A nanobody on an MntR family regulator: how mutations act at the modelled interface

The surface this binder covers is mostly helical: a greasy patch ringed by acidic and basic side chains, with a lysine-containing loop at one edge. It belongs to a transcriptional regulator MntR family protein from Lachnospiraceae, and the sequence used may be one domain of it. The binder is a nanobody of 115 residues. Structures and outcomes alike are computed, not measured: each reported effect rests on how a structure prediction model scores the interface, and whether any design really binds is unknown.

Target sequence: MDPARGPEFRRSGKKRMRRRRQKRKAGKRTAERKRGWEMKAYETHESEENYLESILMLSIDHRNVRAIDIANMLGFSKPSVSVALKRLREEGKVEVDERGFLSLTETGLKIAQSTYEKHLVLTDVLVALGVNAYTASQDACRIEHVLSPESFSKIKEYYHAHCKVEPKV

Starting nanobody: QVQLVESGGGLVQAGGSLRLSCAASGFDLRLFDIYWYRQAPGKEREWVAAILNVDGDTEYADSVKGRFTISRDNAKNTVYLQMNSLKPEDTAVYYCYVLSPNGYWGQGTQVTVSA

The predicted pose of the binder on its target:
């Protein structure tokens, strides 16, 4: 089990400058009402890619995937997951059968596969550079959503040439 | 449970051909990228070829381009590696690999190319 996936895919939907976002409400240390920034940030910046990737990852062992499995994996609230999944269904990326099981459409699958490839390749490259596995996975989760195709292509060349992919036990 | 089983290896003379198979069970091969790797005695495992995503895009290491072809039969949940114009340096144990969080490997199949 890799804990790096569970609690936090804080995928910013738009680069509003991570530094600026951390500073944009410097005087926002007002009431505990403002402490709700964690909830609001997740609701407005959750990445569709994270949801699609999560459905794919849970599918590897033919597990029937439900919205609660996504919520547990990503560490998000059920209402936030429900809203995100509704949007993904409206966009034709996810389907839900009569039993509540999630599956990816062809469109959703292409996005999920691309994101998933980036996650695994980036993680292995970071490990090959000497980053411990946990940190590498966490950093890969943050990087996979912002990487240009050109940069990823070069990283993949390094991965194929230098990364030792070891059998898992 | 997820399993990958390679087959089709053997002894072949240089210039010959072999077709390797990687049969998958426990998951849908179409959902995941499948890679072939090989490992020669005393050497590190190296990437050979990949078949990616639902569109079936393929990628190859420079050392095998034009000689090896990776393909997929979704009905049999199997990936193939057609190896033509084999050279002694292609001698290795060949493994299929599912690009996944835990990474799943087959047991490997030996390919030996005699001069």

Numbering simply runs along each chain as shown, not by an antibody scheme. In the starting model, binder F32 in the first loop (CDR1) sits on target L56, I60 and Y116, while D33 lies near target E117, a like charge. In the second loop (CDR2), V54 packs on E106 and L109, D55 forms a salt bridge with K110, and E59 forms one with K156. In the third loop (CDR3), L99 meets E117 and L120, and P101 meets M57 and Y116. Framework residues hold the edge: E44 pairs with K164, and W105 covers V165, E166 and P167.

The first round combines L to V at position 52, L to H at position 99 and P to R at position 101. The modelled interface improves greatly, and this variant becomes the best design so far. L99 packed on target E117 and L120; H99 keeps L120 and adds packing and a hydrogen bond to Y159. R101 still packs on M57, and it gains a hydrogen bond to H119 plus backbone hydrogen bonds to Y116 and K168. V52 touches the target only lightly, as L52 did. The added polar contacts probably help, though the three mutations are not separated.

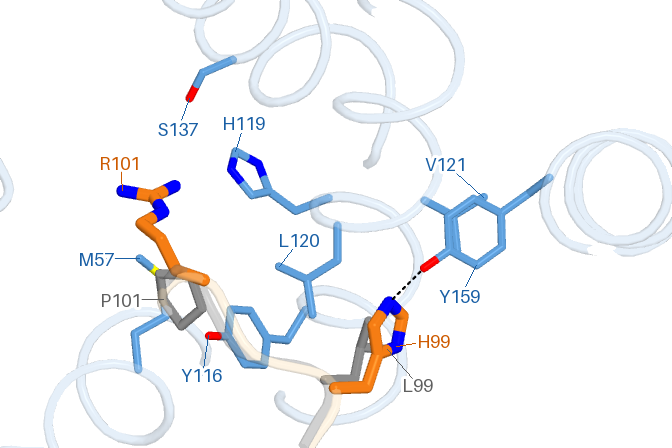
P101R and L99H near target M57, Y116, H119 and Y159, with the old side chains gray, the new ones orange and the target's residues blue. Dashes in these pictures mark polar contacts in a single prediction; some don't hold up in repeat predictions, and the text doesn't count them.

The next round takes F to V at position 32, R to P at position 101 and N to L at position 102. The result is a far poorer predicted binder, so the best design so far stands. F32 had covered target L56, S59, I60 and Y116; V32 finds no steady contact. P101 packs on Y116 and L120 but gives up the hydrogen bonds of R101. N102 had a hydrogen bond to D61, which leucine's side chain cannot make. That lost polarity is a likely part of the decline, alongside the lost aromatic packing.

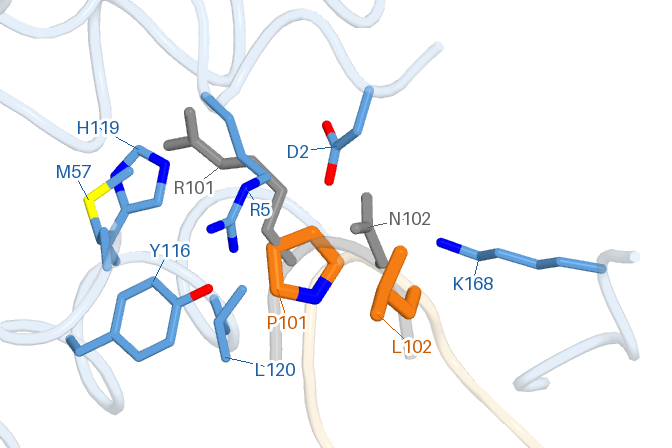
R101P and N102L near target M57, Y116, H119 and K168.

Four mutations come next: N to K at position 53, Y to D at position 97, S to T at position 100 and Y to D at position 104. The modelled interface deteriorates sharply, and the previous design is kept. In that design, N53 packs on target Q113, Y97 on V165, S100 on Y116, and Y104 on I60 with a hydrogen bond to D61. The model no longer places the variant reliably, so its new contacts cannot be read. One plausible problem is D104, which would bring a negative charge toward target D61.

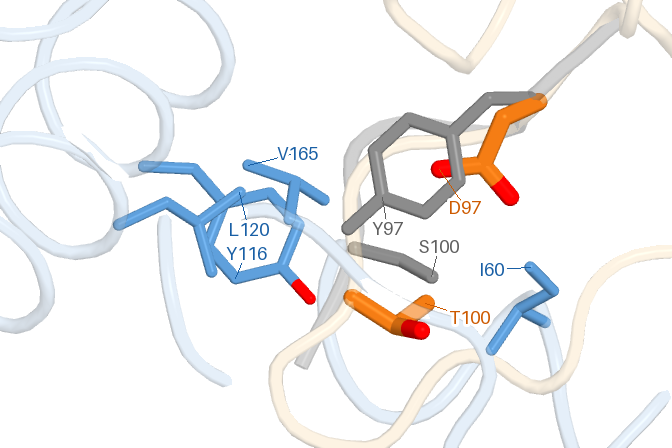
S100T and Y97D, with the variant laid onto the earlier design's pose, near target I60, Y116, L120 and V165.

Another round joins F to L at position 32, V to L at position 52, S to N at position 100 and N to L at position 102. This too is a much poorer predicted binder and is set aside. The residues replaced include F32, on the greasy patch of L56, I60 and Y116, and N102, bonded to target D61. Leucine at 102 again removes a polar side chain facing an acid, which may contribute. With no dependable placement for the variant, the contacts cannot apportion the blame.

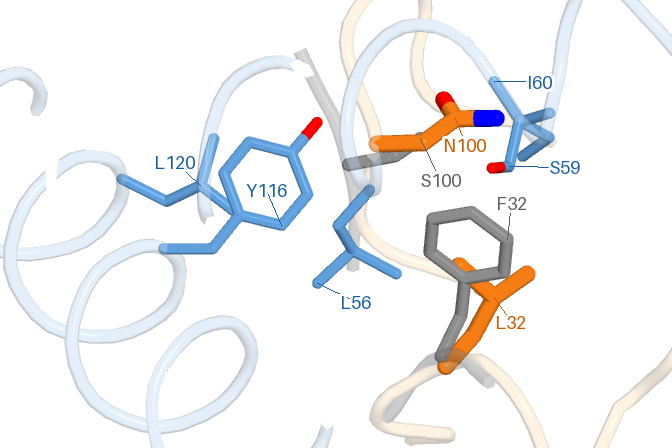
F32L and S100N, with the variant laid onto the earlier design's pose, near target L56, S59, I60, Y116 and L120.

The following round changes F to V at position 32, D to S at position 33, N to G at position 53 and V to I at position 54. The modelled interface improves plainly, and this becomes the best design so far. V32 keeps only I60 from the contacts of F32, but neighbouring L31 now packs on target L56, S59 and I60. S33 forms a hydrogen bond to E117 where D33 had placed a like charge. I54 adds packing on Q113 to that on L109 and K110, while G53 barely reaches Q113. Removing the repulsion at E117 is a reasonable explanation, but the four mutations arrive together.

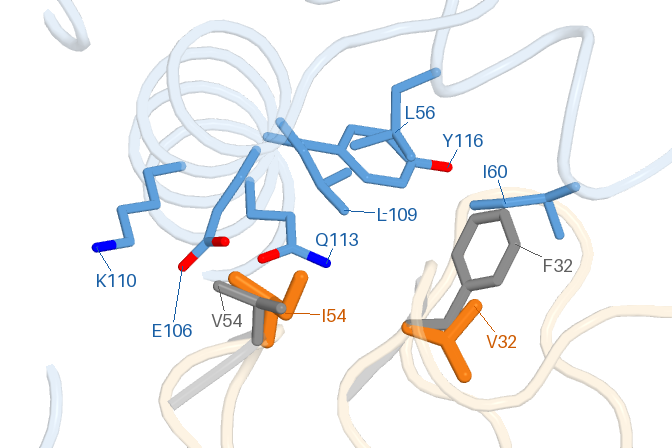
V54I and F32V near target L56, I60, L109, K110, Q113 and Y116.

On that new design, one round tries H to Y at position 99, S to I at position 100 and R to N at position 101. It is predicted to bind far less well, and the design before it is retained. H99 had hydrogen bonds to target E117 and Y159, S100 packed on Y116, and R101 packed on M57. The variant's pose is too uncertain to show which contacts survive. Asparagine is shorter than arginine, so reduced reach toward M57 is possible, but the cause stays open.

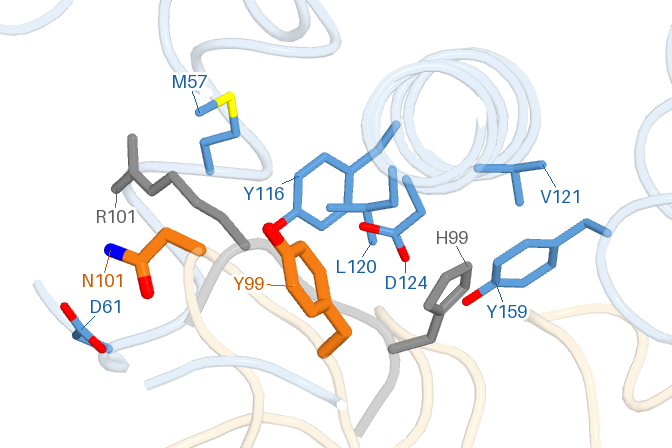
H99Y and R101N near target M57, Y116, L120 and Y159.

The next set is F to Y at position 27, Y to P at position 35, I to Y at position 54 and Y to F at position 104. The modelled interface deteriorates severely, and the mutations are not carried forward. Y27 packs on target I60, and Y54 still packs on L109 and keeps its backbone hydrogen bond to Q113. The losses lie elsewhere: P35 no longer meets E117, Y159 or H160, and F104 lacks the hydrogen bond to D61. Both replacements lack the tyrosine hydroxyl, a probable contributor.

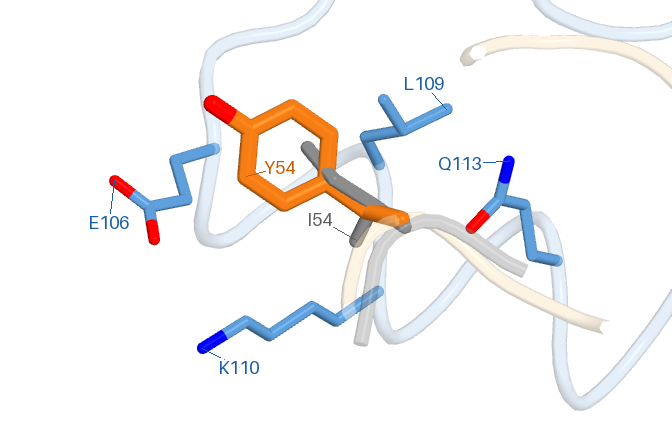
I54Y near target E106, L109, K110 and Q113.

A further round brings R to Y at position 30, V to L at position 32, G to N at position 53 and H to Y at position 99. The variant is a poorer predicted binder, by a plain rather than a large margin, so the best design so far holds. Y30 packs on target L109, L32 reaches both I60 and Y116, and Y99 forms several hydrogen bonds, including one to D124. Yet S33 loses its bond to E117, and L31 loses S59 and I60. These losses may outweigh the gains, though the contacts alone do not settle it.

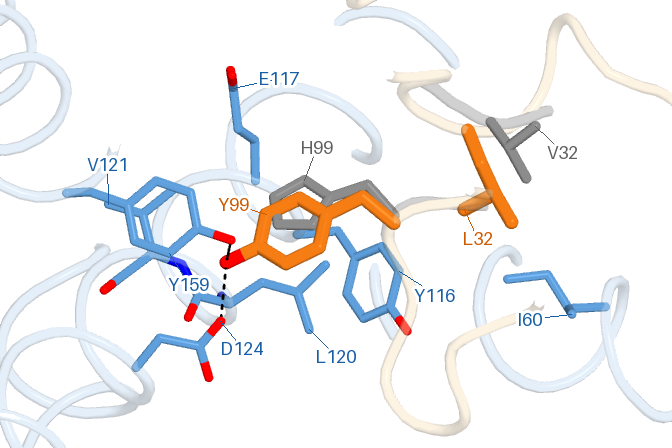
H99Y and V32L near target I60, Y116, L120, V121, D124 and Y159.

Next come S to K at position 33, D to W at position 55 and H to M at position 99. The predicted interface is much worse, and the earlier design remains in place. S33 and H99 both form hydrogen bonds to target E117, and D55 pairs with K110. K33 would carry a charge opposite to that of E117, but the variant has no trustworthy pose to show whether they meet. Tryptophan cannot replace the negative charge of D55, a likely cost beside K110.

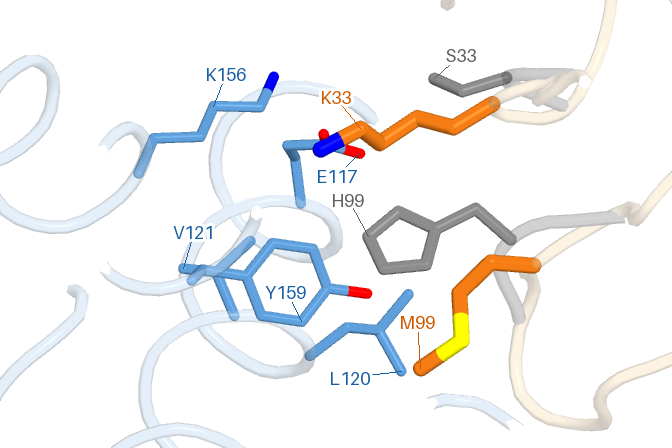
H99M and S33K, with the variant laid onto the earlier design's pose, near target E117, L120, K156 and Y159.

Another round alters S to M at position 33, Y to I at position 35, G to A at position 53 and E to Q at position 59. It gives a far weaker modelled interface and is dropped. M33 packs on target E117 without a hydrogen bond, and I35 loses contact with E117, Y159 and H160. A53 gains packing on Q113. Q59 still packs on K156 and bonds to H160, but, being uncharged, it has no salt bridge. Lost polar and charged contacts probably count here, with their shares unresolved.

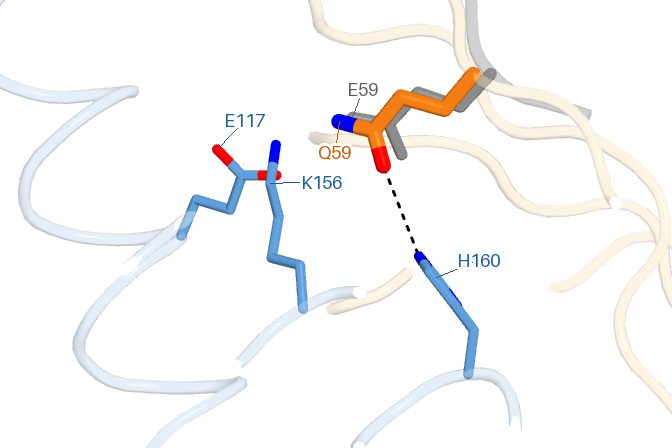
E59Q near target E117, K156 and H160.

The round after that pairs F to Y at position 27 and S to Y at position 33 with Y to R at position 97 and Y to F at position 104. The modelled interface again deteriorates by a large margin, leaving the best design so far unchanged. Several contacts look attractive: Y33 bonds to target E117, and R97 forms a salt bridge with D124 while still packing on V165. But Y35 loses E117 and Y159, and F104 loses D61. The larger Y33 may crowd Y35, an inference the combined mutations cannot prove.

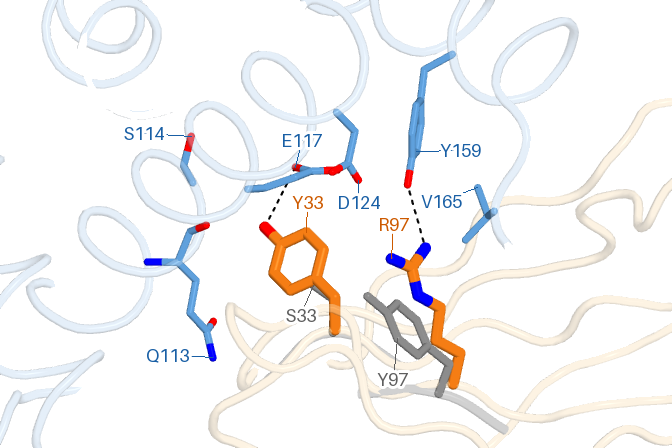
S33Y and Y97R near target Q113, E117, D124, Y159 and V165.

Now the mutations are V to L at position 32, V to I at position 52, S to T at position 100 and R to P at position 101. The variant is predicted to bind far less well, and its parent is kept. L32 gains Y116 beside I60, and P101 packs on Y116 and L120. Against that, R101's contact with target M57 and its backbone hydrogen bond to Y116 vanish, as does the S33 bond to E117. Proline has no backbone N-H to offer, which may matter at position 101.

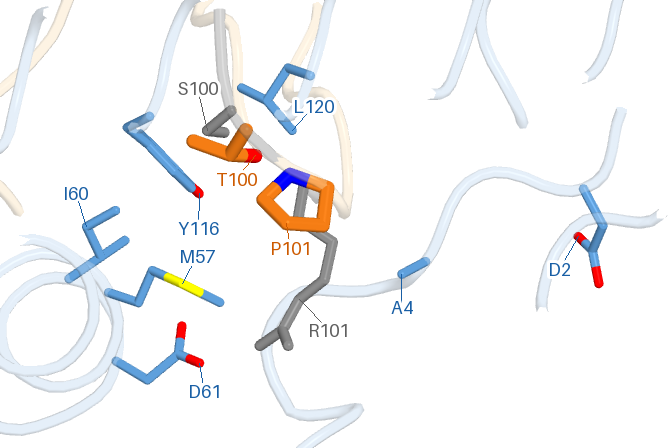
R101P and S100T near target M57, I60, Y116 and L120.

One more combination holds G to H at position 53, E to D at position 59 and S to R at position 100. The predicted interface is much poorer, so nothing changes in the best design so far. G53 only grazes target Q113, E59 pairs with K156 and bonds to H160, and S100 packs on Y116. D59 keeps the negative charge but is shorter, while R100 is much bulkier than serine. Either could disturb the fit, but the model offers no firm pose to test this.

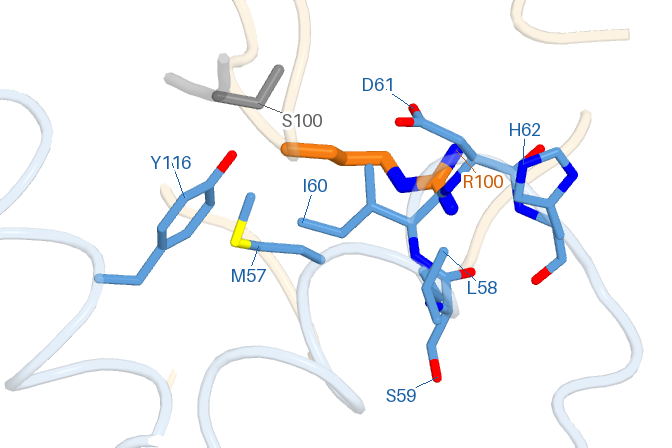
S100R, with the variant laid onto the earlier design's pose, near target M57, I60, D61 and Y116.

The next variant has G to R at position 53, I to M at position 54, E to L at position 59 and Y to V at position 97. The modelled interface deteriorates strongly, and the variant is rejected. I54 had packed on target L109, K110 and Q113, and Y97 on V165. L59 cannot form the salt bridge that E59 makes with K156, a plausible loss. The variant's own contacts are too uncertain to say more.

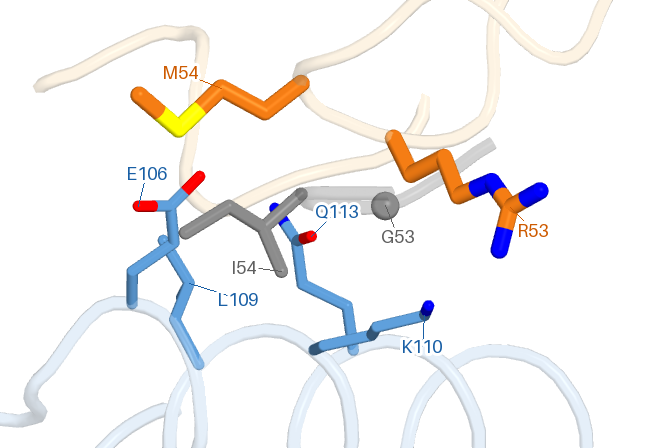
I54M and G53R near target E106, L109, K110 and Q113.

The last round uses G to I at position 26, I to N at position 54 and S to R at position 100. It is a far poorer predicted binder, and the earlier design stays. G26 has no steady target contact to lose, whereas I54 packs on L109, K110 and Q113. Asparagine is less greasy than isoleucine, so weaker packing there is likely, although the unsettled pose leaves this unconfirmed.

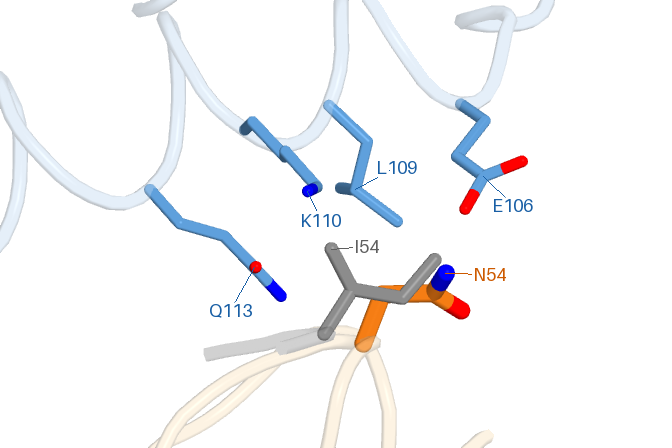
I54N near target E106, L109, K110 and Q113.

The best design overall is therefore the one carrying V32, S33, V52, G53, I54, H99 and R101. It is a far better predicted binder than the starting nanobody, and its modelled interface is confident.

Final nanobody: QVQLVESGGGLVQAGGSLRLSCAASGFDLRLVSIYWYRQAPGKEREWVAAIVGIDGDTEYADSVKGRFTISRDNAKNTVYLQMNSLKPEDTAVYYCYVHSRNGYWGQGTQVTVSA

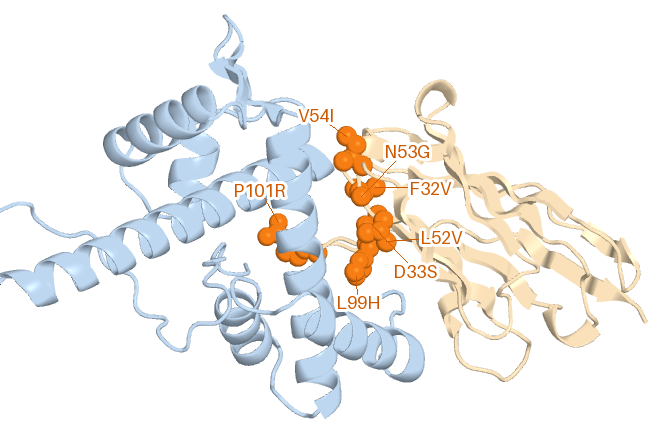
The whole final complex, with the target pale blue, the binder pale orange and the side chains that differ from the start shown as orange spheres.

What this target wants, as far as the predictions go, is a greasy centre held by well-placed polar contacts. They favor L31 and a small V32 over L56 and I60, and branched, greasy I54 against L109. Near E117 they favor small, neutral S33 beside Y35; the larger replacements at 33 all come in poorer sets, even when tyrosine makes its own bond to E117. H99 suits the E117 and Y159 corner, and R101 suits M57 and Y116. N102 and Y104 both bond to D61, so polar side chains look worth keeping there, while S100 appears best left small. The charges of D55 and E59 match K110 and K156. Y97, on V165, has no better replacement among those tried. The framework contacts of E44, R45 and W105 are never varied, so their importance is untested. The predictions advise against acids facing E117 or D61, proline at 101, and loss of the hydroxyls at 35 and 104. Since the mutations always come in groups, each of these is a lean, not a proven rule.